Engineer: Two neighbouring arginines on one strand catch my eye first on this target, a PPC domain-containing protein from Halobacteria. Here is its sequence: MEYREVNTTRKLLVRLRDGEELRAGIERAVDDAGADAGWFVGFGGLRNATLWFYDQEERRYDDRTFDEPLELTLCIGNVASVDGNTFAHTHVTVSDMRGNSVGGHLESAEAFVGEIYVELFEDAVERRSEATPVLETESWRSAAIDADPTAHEATGLTLNHTGSGDD
Engineer: And this is the antibody Fv we start from, heavy chain and light chain: VH: QVQLQESGPGLVKPSETLSLTCAVSGYSIGDDDLWGWIRQPPGKGLEWIGSIFNGEFTNYNPSLKSRVTISVDTSKNQFSLKLSSVTAADTAVYYCAGGLFDGRVLFNWGQGTLVTVSS VL: QSVLTQPPSVSAAPGQKVTISCSGSSSNIGTFFVSWYQQLPGTAPKLLIYDNRKRRSGIPDRFSGSKSGTSATLGITGLQTGDEADYYCGTPARKGRIVFGGGTKLEIK

Predicted complex (target, then binder):
């Protein structure tokens, strides 16, 4: 188990408009606020979504695309710096008009509407694997607080694809 | 300063197995990371061969799938490519690359190594 | 036969601008984010743009990317002779795959 202390003084209430890509819209809002890191939660409606997960038994990556109106009942994740750019690592739960629900790691989604609450962190948070090829985690350690650089390695690695919303 | 370096024989006989290793420095393999092999026949474009995510989960180009194995040796911080039953059509510059699984982005590439399949 | 279609070549004079197109389908560009790679003569590919429009650190803002539907575009303004290279689009495809365009040779007059 690893952890670090974060401090937040700024919050955003973000409204995503029809046609905006969900992850990119969150990233743009954080960029416009002049911040590099945060945590978010929200809801809304989507025109489509692509989710992915690791099939641990088949030892491969799988994805699923839902090309239909969806209720975004949960949108949750963090924003960190990747190669000098903000990156919103996002997990969602979506529902179709019949009430079938599926959740997973978000690859992409087109918003119909979104309402996202963001807590901005005072210091940058670097994702270790996106700094990966460049190892930017050292700048995060020196810029934020004295903490173990591996404290945030759990972002986005483990997904469970239910398959219940197959179209 | 993550650096990738391909190594392996530059000449392989037809019907044999092409075997390459990519040494990774400045980063420890197997932590939310994507590592891949891409090839480029002389004068041609890029062809993705396959990748391995988080040191464990593999995906392969369906046109090569039956001939390809990608694996990781975490004790040496290396990943490898084996391509079996090679022909002259497998002559190419072979690149290893690493990056972000989200979006399957290849941030860093090795310099490439030419592998010639010839008698 | 690349999965993504790019023009074989484009040309322009120094100081001008150029766009390079990349056409795909709903199973790749229509669903996933696009990256662009530059390959200078005799060198390995280098990431320019990822997630449709994010510039790799150190890439100047005269390089830009965009996506619409199943097509993507790399824009380069203020062309310099050092921009003469092959340019590849790349993107995920379904089932954990990566696909590339056939490449576009940019010739500077």
């Amino acid at each position: 188990m690893e952890y670090r202390e974060v401090n937040t003084t700024r919050k955003l209430l973000v409204r995503l408009r029809d046609g905006e890509e969900l992850r990119a819209g969150i990233e743009r809002a954080v960029d416009d606020a002049g911040a590099d890191a945060g945590w978010f939660v929200g809801f809304g409606g989507l025109r489509n979504a692509t989710l992915w997960f690791y099939d641990q038994e088949e030892r491969r990556y799988d994805d699923r695309t839902f090309d239909e109106p969806l209720e975004l009942t949960l949108c949750i994740g963090n924003v960190a710096s990747v190669d000098g750019n903000t990156f919103a690592h996002t997990h969602v739960t979506v529902s179709d008009m019949r009430g079938n629900s599926v959740g997973g790691h978000l690859e992409s989604a087109e918003a119909f509407v979104g309402e996202i609450y963001v807590e901005l962190f005072e210091d940058a948070v670097e994702r270790r694997s996106e700094a990966t090829p460049v190892l930017e985690t050292e700048s995060w350690r020196s810029a934020a607080i004295d903490a173990d650089p591996t404290a945030h390695e759990a972002t986005g690695l483990t997904l469970n694809h239910t398959g219940s919303g197959d179209d | 300063q993550v650096q990738l370096q391909e190594s392996g024989p530059g000449l392989v006989k037809p019907s044999e197995t092409l075997s390459l290793t990519c040494a990774v420095s400045g980063y420890s393999i197997g932590d939310d990371d994507l590592w891949g092999w891409i090839r480029q026949p002389p004068g041609k474009g890029l062809e993705w061969i396959g990748s391995i995510f988080n040191g464990e989960f593999t995906n392969y180009n369906p046109s090569l799938k039956s001939r390809v194995t990608i694996s990781v040796d975490t004790s040496k911080n290396q990943f490898s490519l084996k391509l079996s039953s090679v022909t002259a059509a497998d002559t190419a510059v072979y690149y290893c690359a690493g990056g972000l699984f989200d979006g399957r982005v290849l941030f860093n590439w090795g310099q490439g190594t030419l592998v010639t399949v010839s008698s | 036969q690349s999965v993504l279609t790019q023009p074989p070549s484009v040309s322009a004079a120094p100081g001008q601008k150029v766009t390079i197109s990349c056409s795909g389908s709903s199973s790749n560009i229509g669903t996933f984010f696009v990256s662009w790679y530059q390959q200078l003569p005799g060198t390995a590919p280098k990431l320019l743009i990822y997630d449709n429009r994010k510039r790799r650190s150190g890439i100047p803002d005269r390089f830009s990317g965009s996506k619409s539907g199943t097509s993507a575009t790399l824009g380069i303004t203020g062309l310099q002779t050092g921009d003469e290279a092959d340019y590849y689009c790349g993107t995920p495809a379904r089932k954990g795959r990566i696909v590339f365009g056939g490449g576009t040779k940019l010739e500077i007059k």

Analyst: Those arginines are the target's R59 and R60. Numbering runs sequentially along each chain. In the starting model, heavy-chain E56 forms a salt bridge with R59, heavy-chain F57 lies on the target's Y54, and light-chain K54 and R56 pair with the target's E27 and D83. No one has measured binding here: the structures and the outcomes are all computed.

Engineer: The first trial combines heavy-chain T58N in CDR-H2, heavy-chain G103R in CDR-H3 and light-chain R55F in CDR-L2. Do they favour or disfavour binding to the target?

Analyst: Together they are predicted to disfavour it, so the reference stays. T58 and R55 both make backbone hydrogen bonds, to the target's R59 and N85, while G103 only grazes E107. The modelled complex with the mutations is too uncertain to read new contacts from, so the cause stays open.

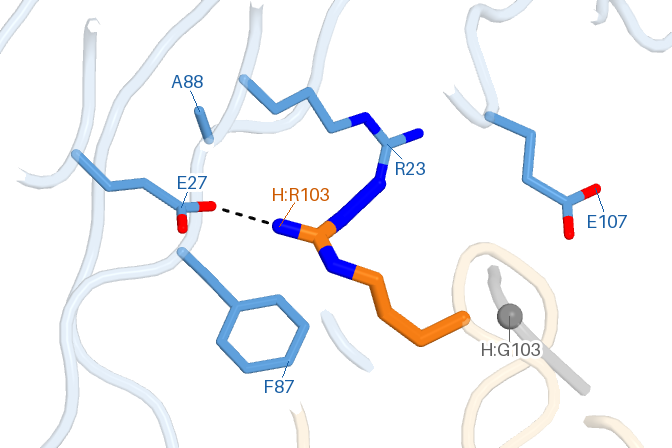
Heavy-chain G103R, old side chain gray and new one orange, with the target's R23, E27, F87, A88 and E107 in blue. Dashes in these pictures mark polar contacts in a single prediction; the text counts only contacts that most of the models share.

Engineer: Next, heavy-chain E56T in CDR-H2, alone. Is the interaction with the target likely to be reinforced?

Analyst: No, it is likely undermined, and the reference keeps E56. That glutamate holds the salt bridge with the target's R59. The new pose is again unreliable, but threonine has no charge to offer an arginine, which probably accounts for the predicted loss.

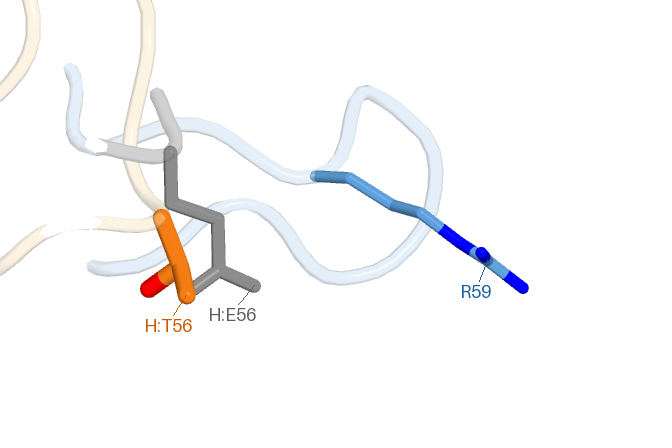
Heavy-chain E56T beside the target's R59.

Engineer: If we swap in light-chain R94S, in CDR-L3, does the binder hold onto the target any differently?

Analyst: Yes, it is predicted to hold on far better, and S94 enters the reference. The contacts don't explain why. R94 only brushes the target's D63 and T65, and S94 only brushes D63. Light-chain Y50 and R56 even lose some packing, against N85 and D83.

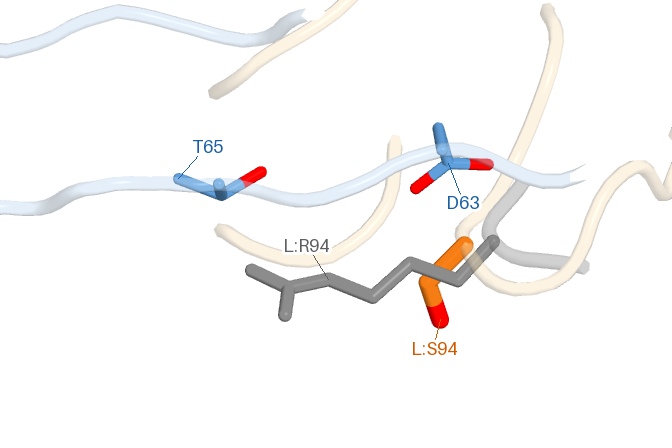
Light-chain R94S near the target's D63 and T65.

Engineer: Describe the binding consequence of heavy-chain G103M in CDR-H3 with light-chain F33Y in CDR-L1.

Analyst: Improvement, by prediction, and both mutations are carried forward. M103 now rests against the target's V82 and F87, where glycine just skimmed E107. Y33 gains a hydrogen bond to E21 and stays against R23, but gives up F33's contact with S108. A greasy methionine plausibly suits V82 and F87, though the pair was tested together and the credit can't be divided.

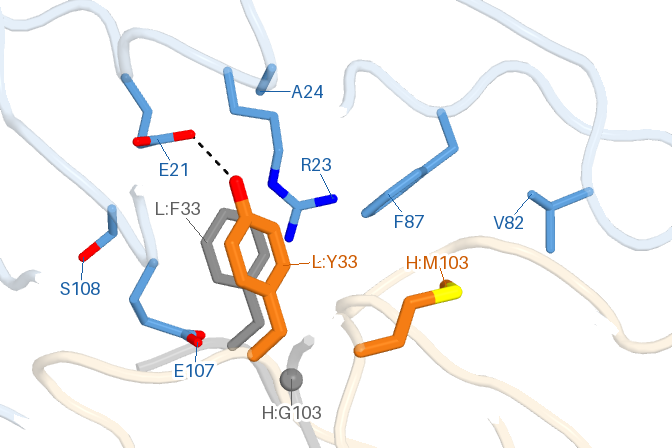
Light-chain F33Y and heavy-chain G103M, with the target's E21, R23, A24, V82, F87, E107 and S108.

Engineer: I only have budget for variants that improve binding. Do heavy-chain F57M and T58R, neighbours in CDR-H2, qualify?

Analyst: They don't; predicted binding goes down, and the reference is unchanged. M57 still covers the target's Y54, R59 and R60, swapping Q56 for Y61. At the next position, the backbone hydrogen bond with R59 disappears and R58 sits near R59 with the same charge. That repulsion is a likely contributor, though F57M came along with it.

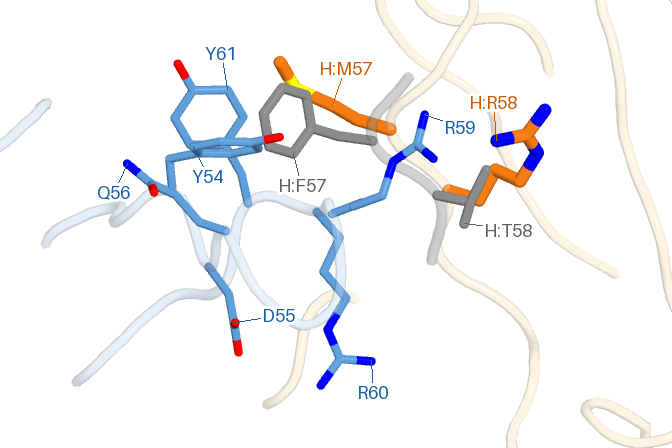
Heavy-chain F57M and T58R, with the target's Y54, D55, Q56, R59, R60 and Y61.

Engineer: Does light-chain R56Q, in CDR-L2, hurt or help the binder's binding to the target?

Analyst: It hurts, with a large predicted drop, so R56 stays. In this reference R56 touches the target's D83 and V134 only lightly, and Q56 still touches D83. The whole pose moves, however, and heavy-chain F53, F57 and N59 each lose a contact. Losing a positive charge near an aspartate may matter, but the contacts don't account for so large a drop.

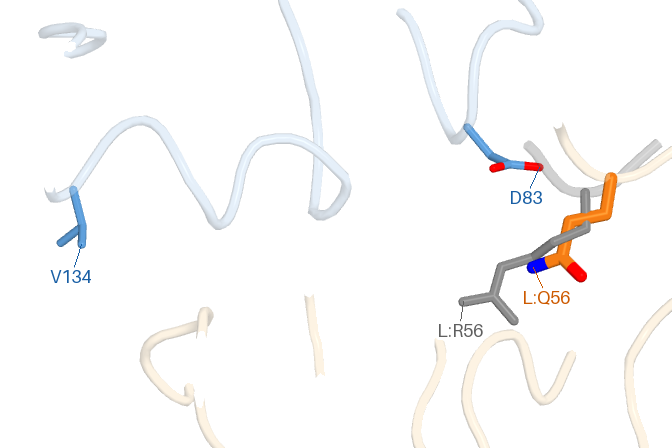
Light-chain R56Q near the target's D83 and V134.

Engineer: Now heavy-chain F101G in CDR-H3 with light-chain D51E in CDR-L2. Favourable or unfavourable?

Analyst: The pair is predicted to favour binding, and both mutations join the reference. F101 lies against the target's Y54 and Y61; G101 hardly meets Y54. E51 keeps the salt bridge with R23, still sits near the like-charged E27, and adds contact with F87. Glutamate's extra length probably allows that reach, but which mutation drives the gain is unknown.

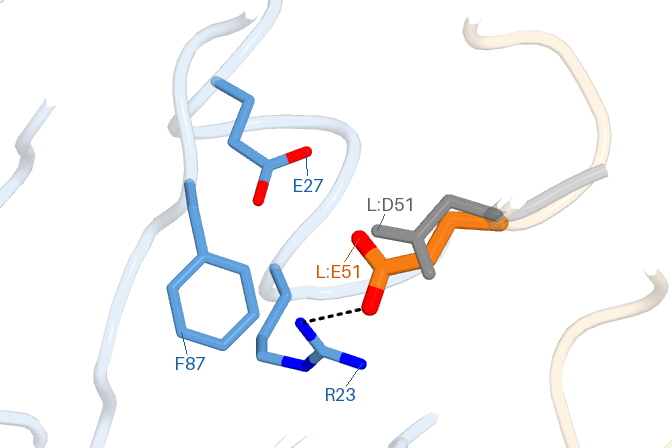
Light-chain D51E with the target's R23, E27 and F87.

Engineer: Is the interaction likely to be reinforced by heavy-chain D32A in CDR-H1 plus light-chain F32L in CDR-L1?

Analyst: No, it is likely to be badly undermined, and the reference stays. Heavy-chain position 32 has no steady target contact before or after. Light-chain F32 sits against the target's T50, D63 and E107; L32 loses D63, and the pose shifts. Leucine's lack of an aromatic ring may be part of the reason, but D32A isn't ruled out.

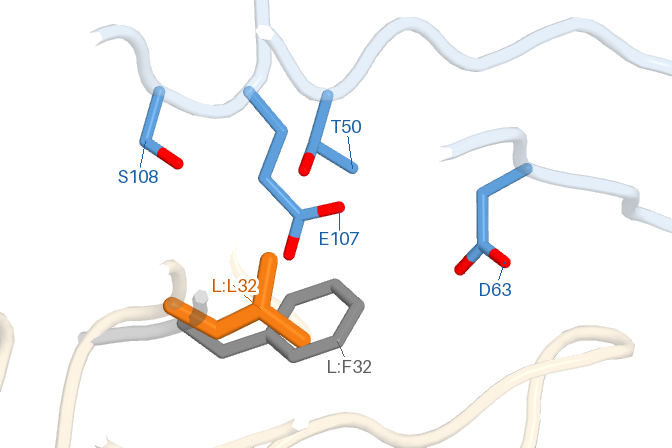
Light-chain F32L with the target's T50, D63, E107 and S108.

Engineer: If we swap in heavy-chain N59F from CDR-H2 and R104L from CDR-H3, does the binder hold on any differently?

Analyst: Yes, it is predicted to lose much of its hold, so neither is kept. N59's side chain hydrogen-bonds to the backbone of the target's Y61; F59 only packs there and on R60. R104 contacts Y61 and pairs with E107, while L104 has no steady contact. Uncharged leucine can't replace that salt bridge, a likely part of the loss, though N59F changed too.

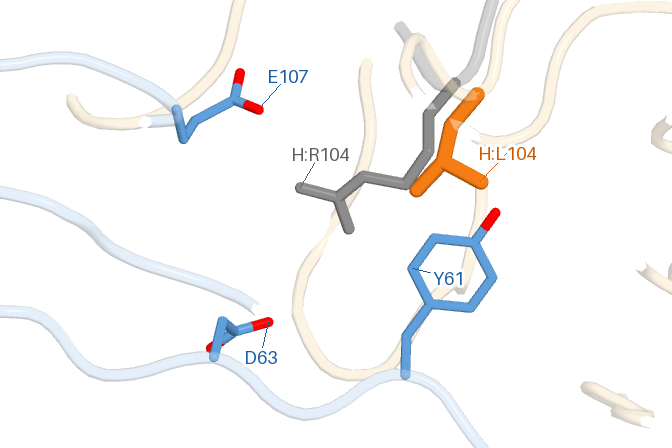
Heavy-chain R104L with the target's Y61, D63 and E107.

Engineer: A verdict on light-chain K54N, in CDR-L2?

Analyst: Decline, by prediction, and K54 remains. The lysine bridges to the target's E27, hydrogen-bonds to the backbone of T86 and lies against N85. N54 keeps only N85. Asparagine is shorter and neutral, which likely explains the loss.

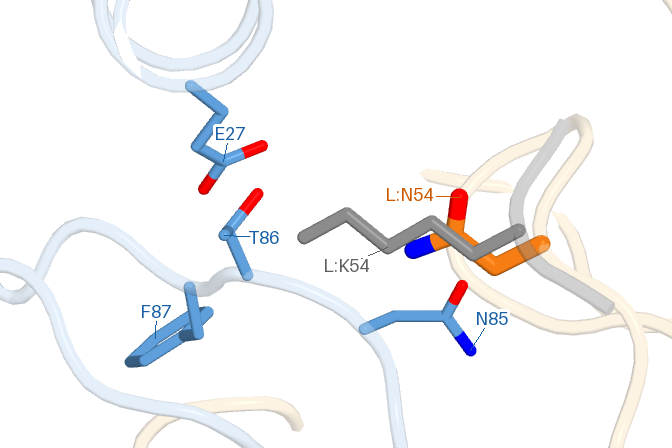
Light-chain K54N with the target's E27, N85, T86 and F87.

Engineer: Same budget rule: do heavy-chain D32E in CDR-H1 and light-chain R56Y in CDR-L2 qualify?

Analyst: They don't; predicted binding falls a long way, and the reference holds. E32 merely skims the target's R128. Y56 still leans on D83 but loses the salt bridge R56 makes there, and heavy-chain R104 loses its own with E107. Tyrosine brings no charge to D83, a plausible share of the damage, with D32E unseparated.

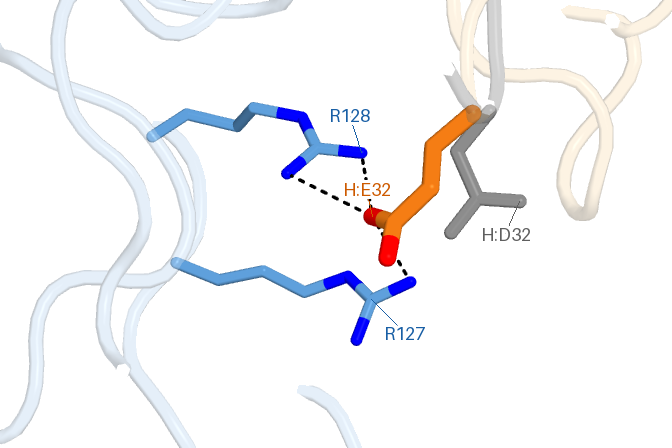
Heavy-chain D32E with the target's R127 and R128.

Engineer: Three at once: heavy-chain W35V in CDR-H1, heavy-chain F107M in CDR-H3 and light-chain Y50R in the framework. Hurt or help?

Analyst: They hurt, with a large predicted loss, and none is adopted. V35 drops a faint touch on the target's A131, and M107 keeps D83 but loses P133. R50 still hydrogen-bonds to the backbone of V82, and now to that of N85, but not to D83 as Y50 does. These changes don't clearly explain the size of the fall, nor which mutation causes it.

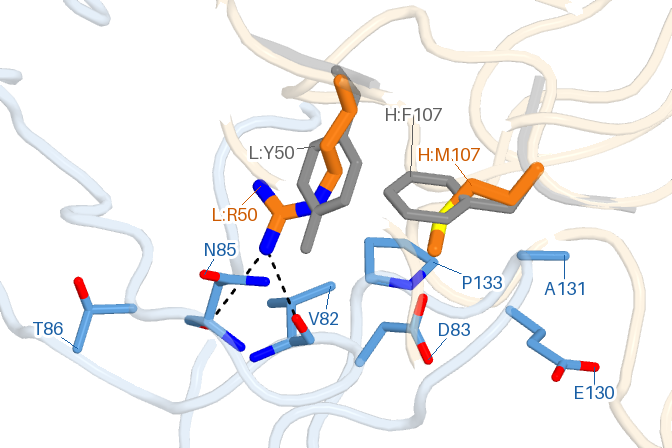
Light-chain Y50R and heavy-chain F107M, with the target's V82, D83, N85, T86, E130, A131 and P133.

Engineer: Comment on heavy-chain S28D in CDR-H1 with heavy-chain F57P in CDR-H2: favoured or disfavoured?

Analyst: Strongly disfavoured, by prediction, and the reference stays. Position 28 has no steady target contact either way. F57 covers the target's Y54, D55, Q56, R59 and R60, whereas P57 just meets R59. The pose shifts, and neighbouring T58 and N59 lose hydrogen bonds to R59 and Y61. Proline has no aromatic ring to cover that surface, a likely factor, though S28D was present too.

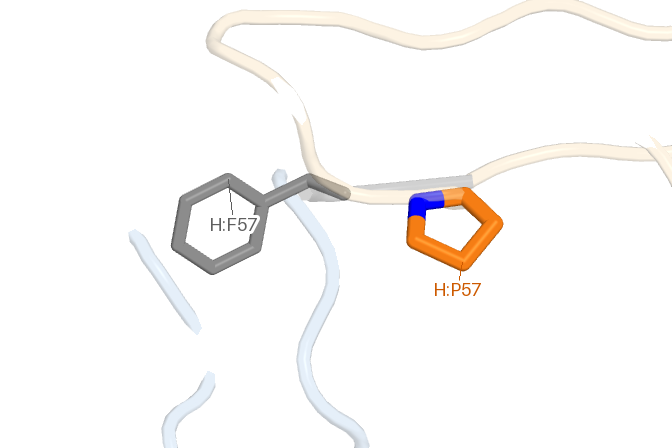
Heavy-chain F57P, with the old binder laid onto the new pose and no target residue near enough to be drawn.

Engineer: Is the interaction likely to be reinforced by heavy-chain N54A in CDR-H2, heavy-chain G101Y in CDR-H3 and light-chain S94F in CDR-L3?

Analyst: No, likely undermined, so all three are dropped. A54 still rests on the target's Y54, Y101 gains W52 and Y54, and F94 trades a light touch on D63 for packing on T65. The pose shifts, and the added contacts don't explain the predicted loss.

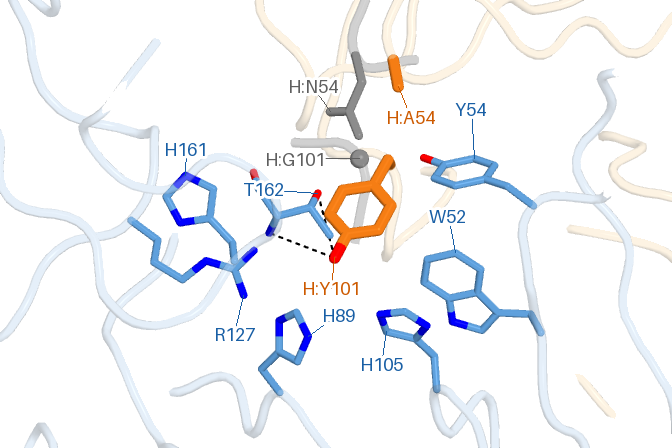
Heavy-chain G101Y and N54A, with the target's W52, Y54, H89, H105, R127, H161 and T162.

Engineer: And swapping in heavy-chain F53I from CDR-H2, light-chain T31S from CDR-L1 and light-chain K95G from CDR-L3: any different hold?

Analyst: Yes, a better one by prediction, and all three enter the reference. I53 still covers the target's Y54 and Y61. S31 keeps T50 and its backbone hydrogen bond to S108, and G95 keeps its own to D63. Since that last bond comes from the backbone, losing lysine's side chain probably costs little there. The source of the gain isn't visible: heavy-chain N54 and F57 actually lose contacts with Y54 and D55.

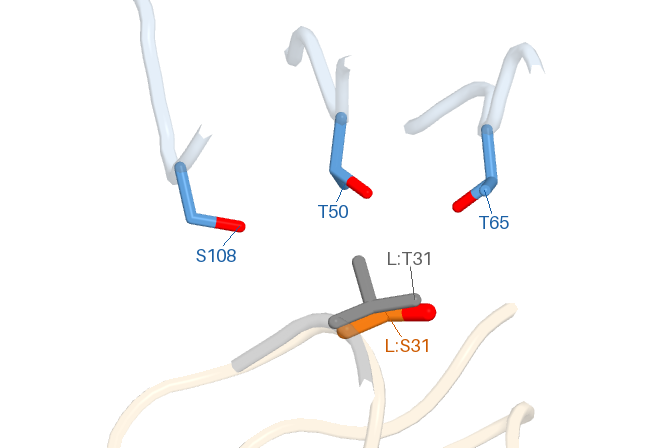
Light-chain T31S with the target's T50, T65 and S108.

Engineer: A verdict on heavy-chain D32Y, in CDR-H1?

Analyst: None; predicted binding is about the same, and the reference keeps D32. The aspartate only grazes the target's Y54, and Y32 finds no steady contact. With so little at stake, a flat result seems reasonable.

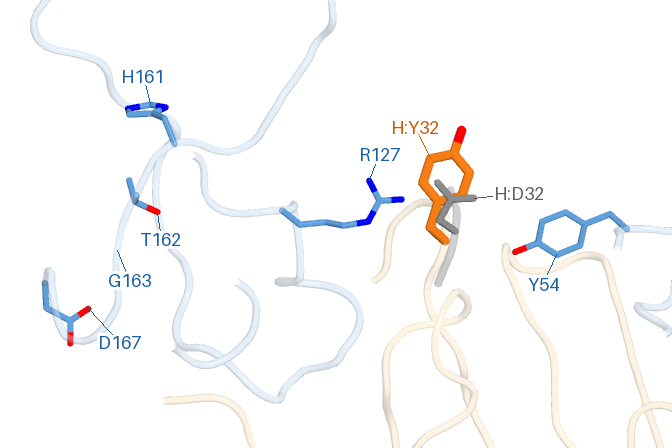
Heavy-chain D32Y with the target's Y54, R127, H161, T162, G163 and D167.

Engineer: Do heavy-chain D32H in CDR-H1 and light-chain Y33F in CDR-L1 qualify for the budget?

Analyst: They don't; predicted binding is roughly flat, and the reference stays. H32 just brushes the target's R141. F33 loses the hydrogen bond to E21 but still lies against E21 and R23, while heavy-chain V2, W35 and N108 gain contact with L135. Retained packing may offset the lost bond, though D32H could mask a cost.

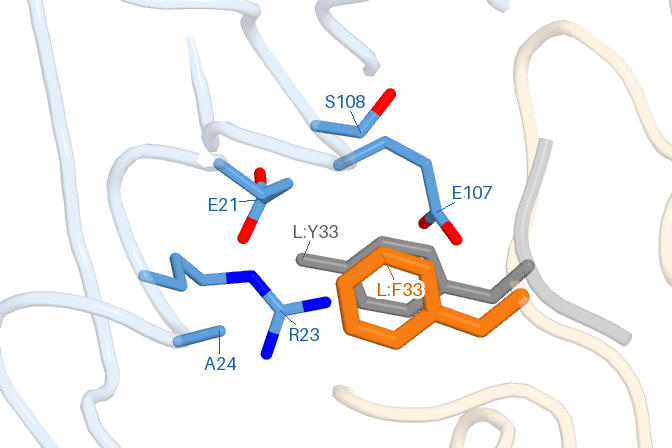
Light-chain Y33F with the target's E21, R23, A24, E107 and S108.

Engineer: Which design stands as the overall best?

Analyst: The reference set by F53I, T31S and K95G, which also carries R94S, G103M, F33Y, F101G and D51E. It is predicted to be far better than the start, with a confident modelled interface: VH: QVQLQESGPGLVKPSETLSLTCAVSGYSIGDDDLWGWIRQPPGKGLEWIGSIINGEFTNYNPSLKSRVTISVDTSKNQFSLKLSSVTAADTAVYYCAGGLGDMRVLFNWGQGTLVTVSS VL: QSVLTQPPSVSAAPGQKVTISCSGSSSNIGSFYVSWYQQLPGTAPKLLIYENRKRRSGIPDRFSGSKSGTSATLGITGLQTGDEADYYCGTPASGGRIVFGGGTKLEIK

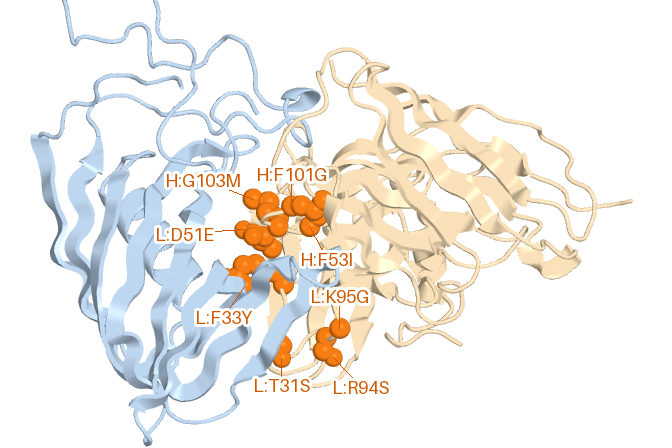
The whole complex, target pale blue and binder pale orange, with side chains that differ from the start as orange spheres.

Engineer: So what does this target want from a binder?

Analyst: The predictions favor matching its charges. Keep an acid at heavy-chain 56 for R59, and basic residues at light-chain 54 for E27 and light-chain 56 for D83. Single mutations support all three. An acid at light-chain 51 for R23 and arginine at heavy-chain 104 for E107 fit the same logic, on less isolated evidence.

Between those charges, the contacts suggest aromatic residues at heavy-chain 57, over Y54 and the arginine pair, and at light-chain 32, against T50, D63 and E107. Methionine at heavy-chain 103 suits V82 and F87. Light-chain 33 seems to accept tyrosine or phenylalanine. These readings come from combined mutations, so they are tentative.

Small residues look welcome at light-chain 94, where replacing arginine with serine alone brings a large predicted gain. Glycine is tolerated at light-chain 95 and heavy-chain 101, within favourable combinations. Heavy-chain 32 accepts tyrosine, and probably histidine, without clear gain.

Avoid neutralizing the charged partners, placing arginine at heavy-chain 58 beside R59, or putting proline at heavy-chain 57. And don't count contacts alone: bulkier side chains at heavy-chain 101 and light-chain 94 came with more packing, yet a worse prediction.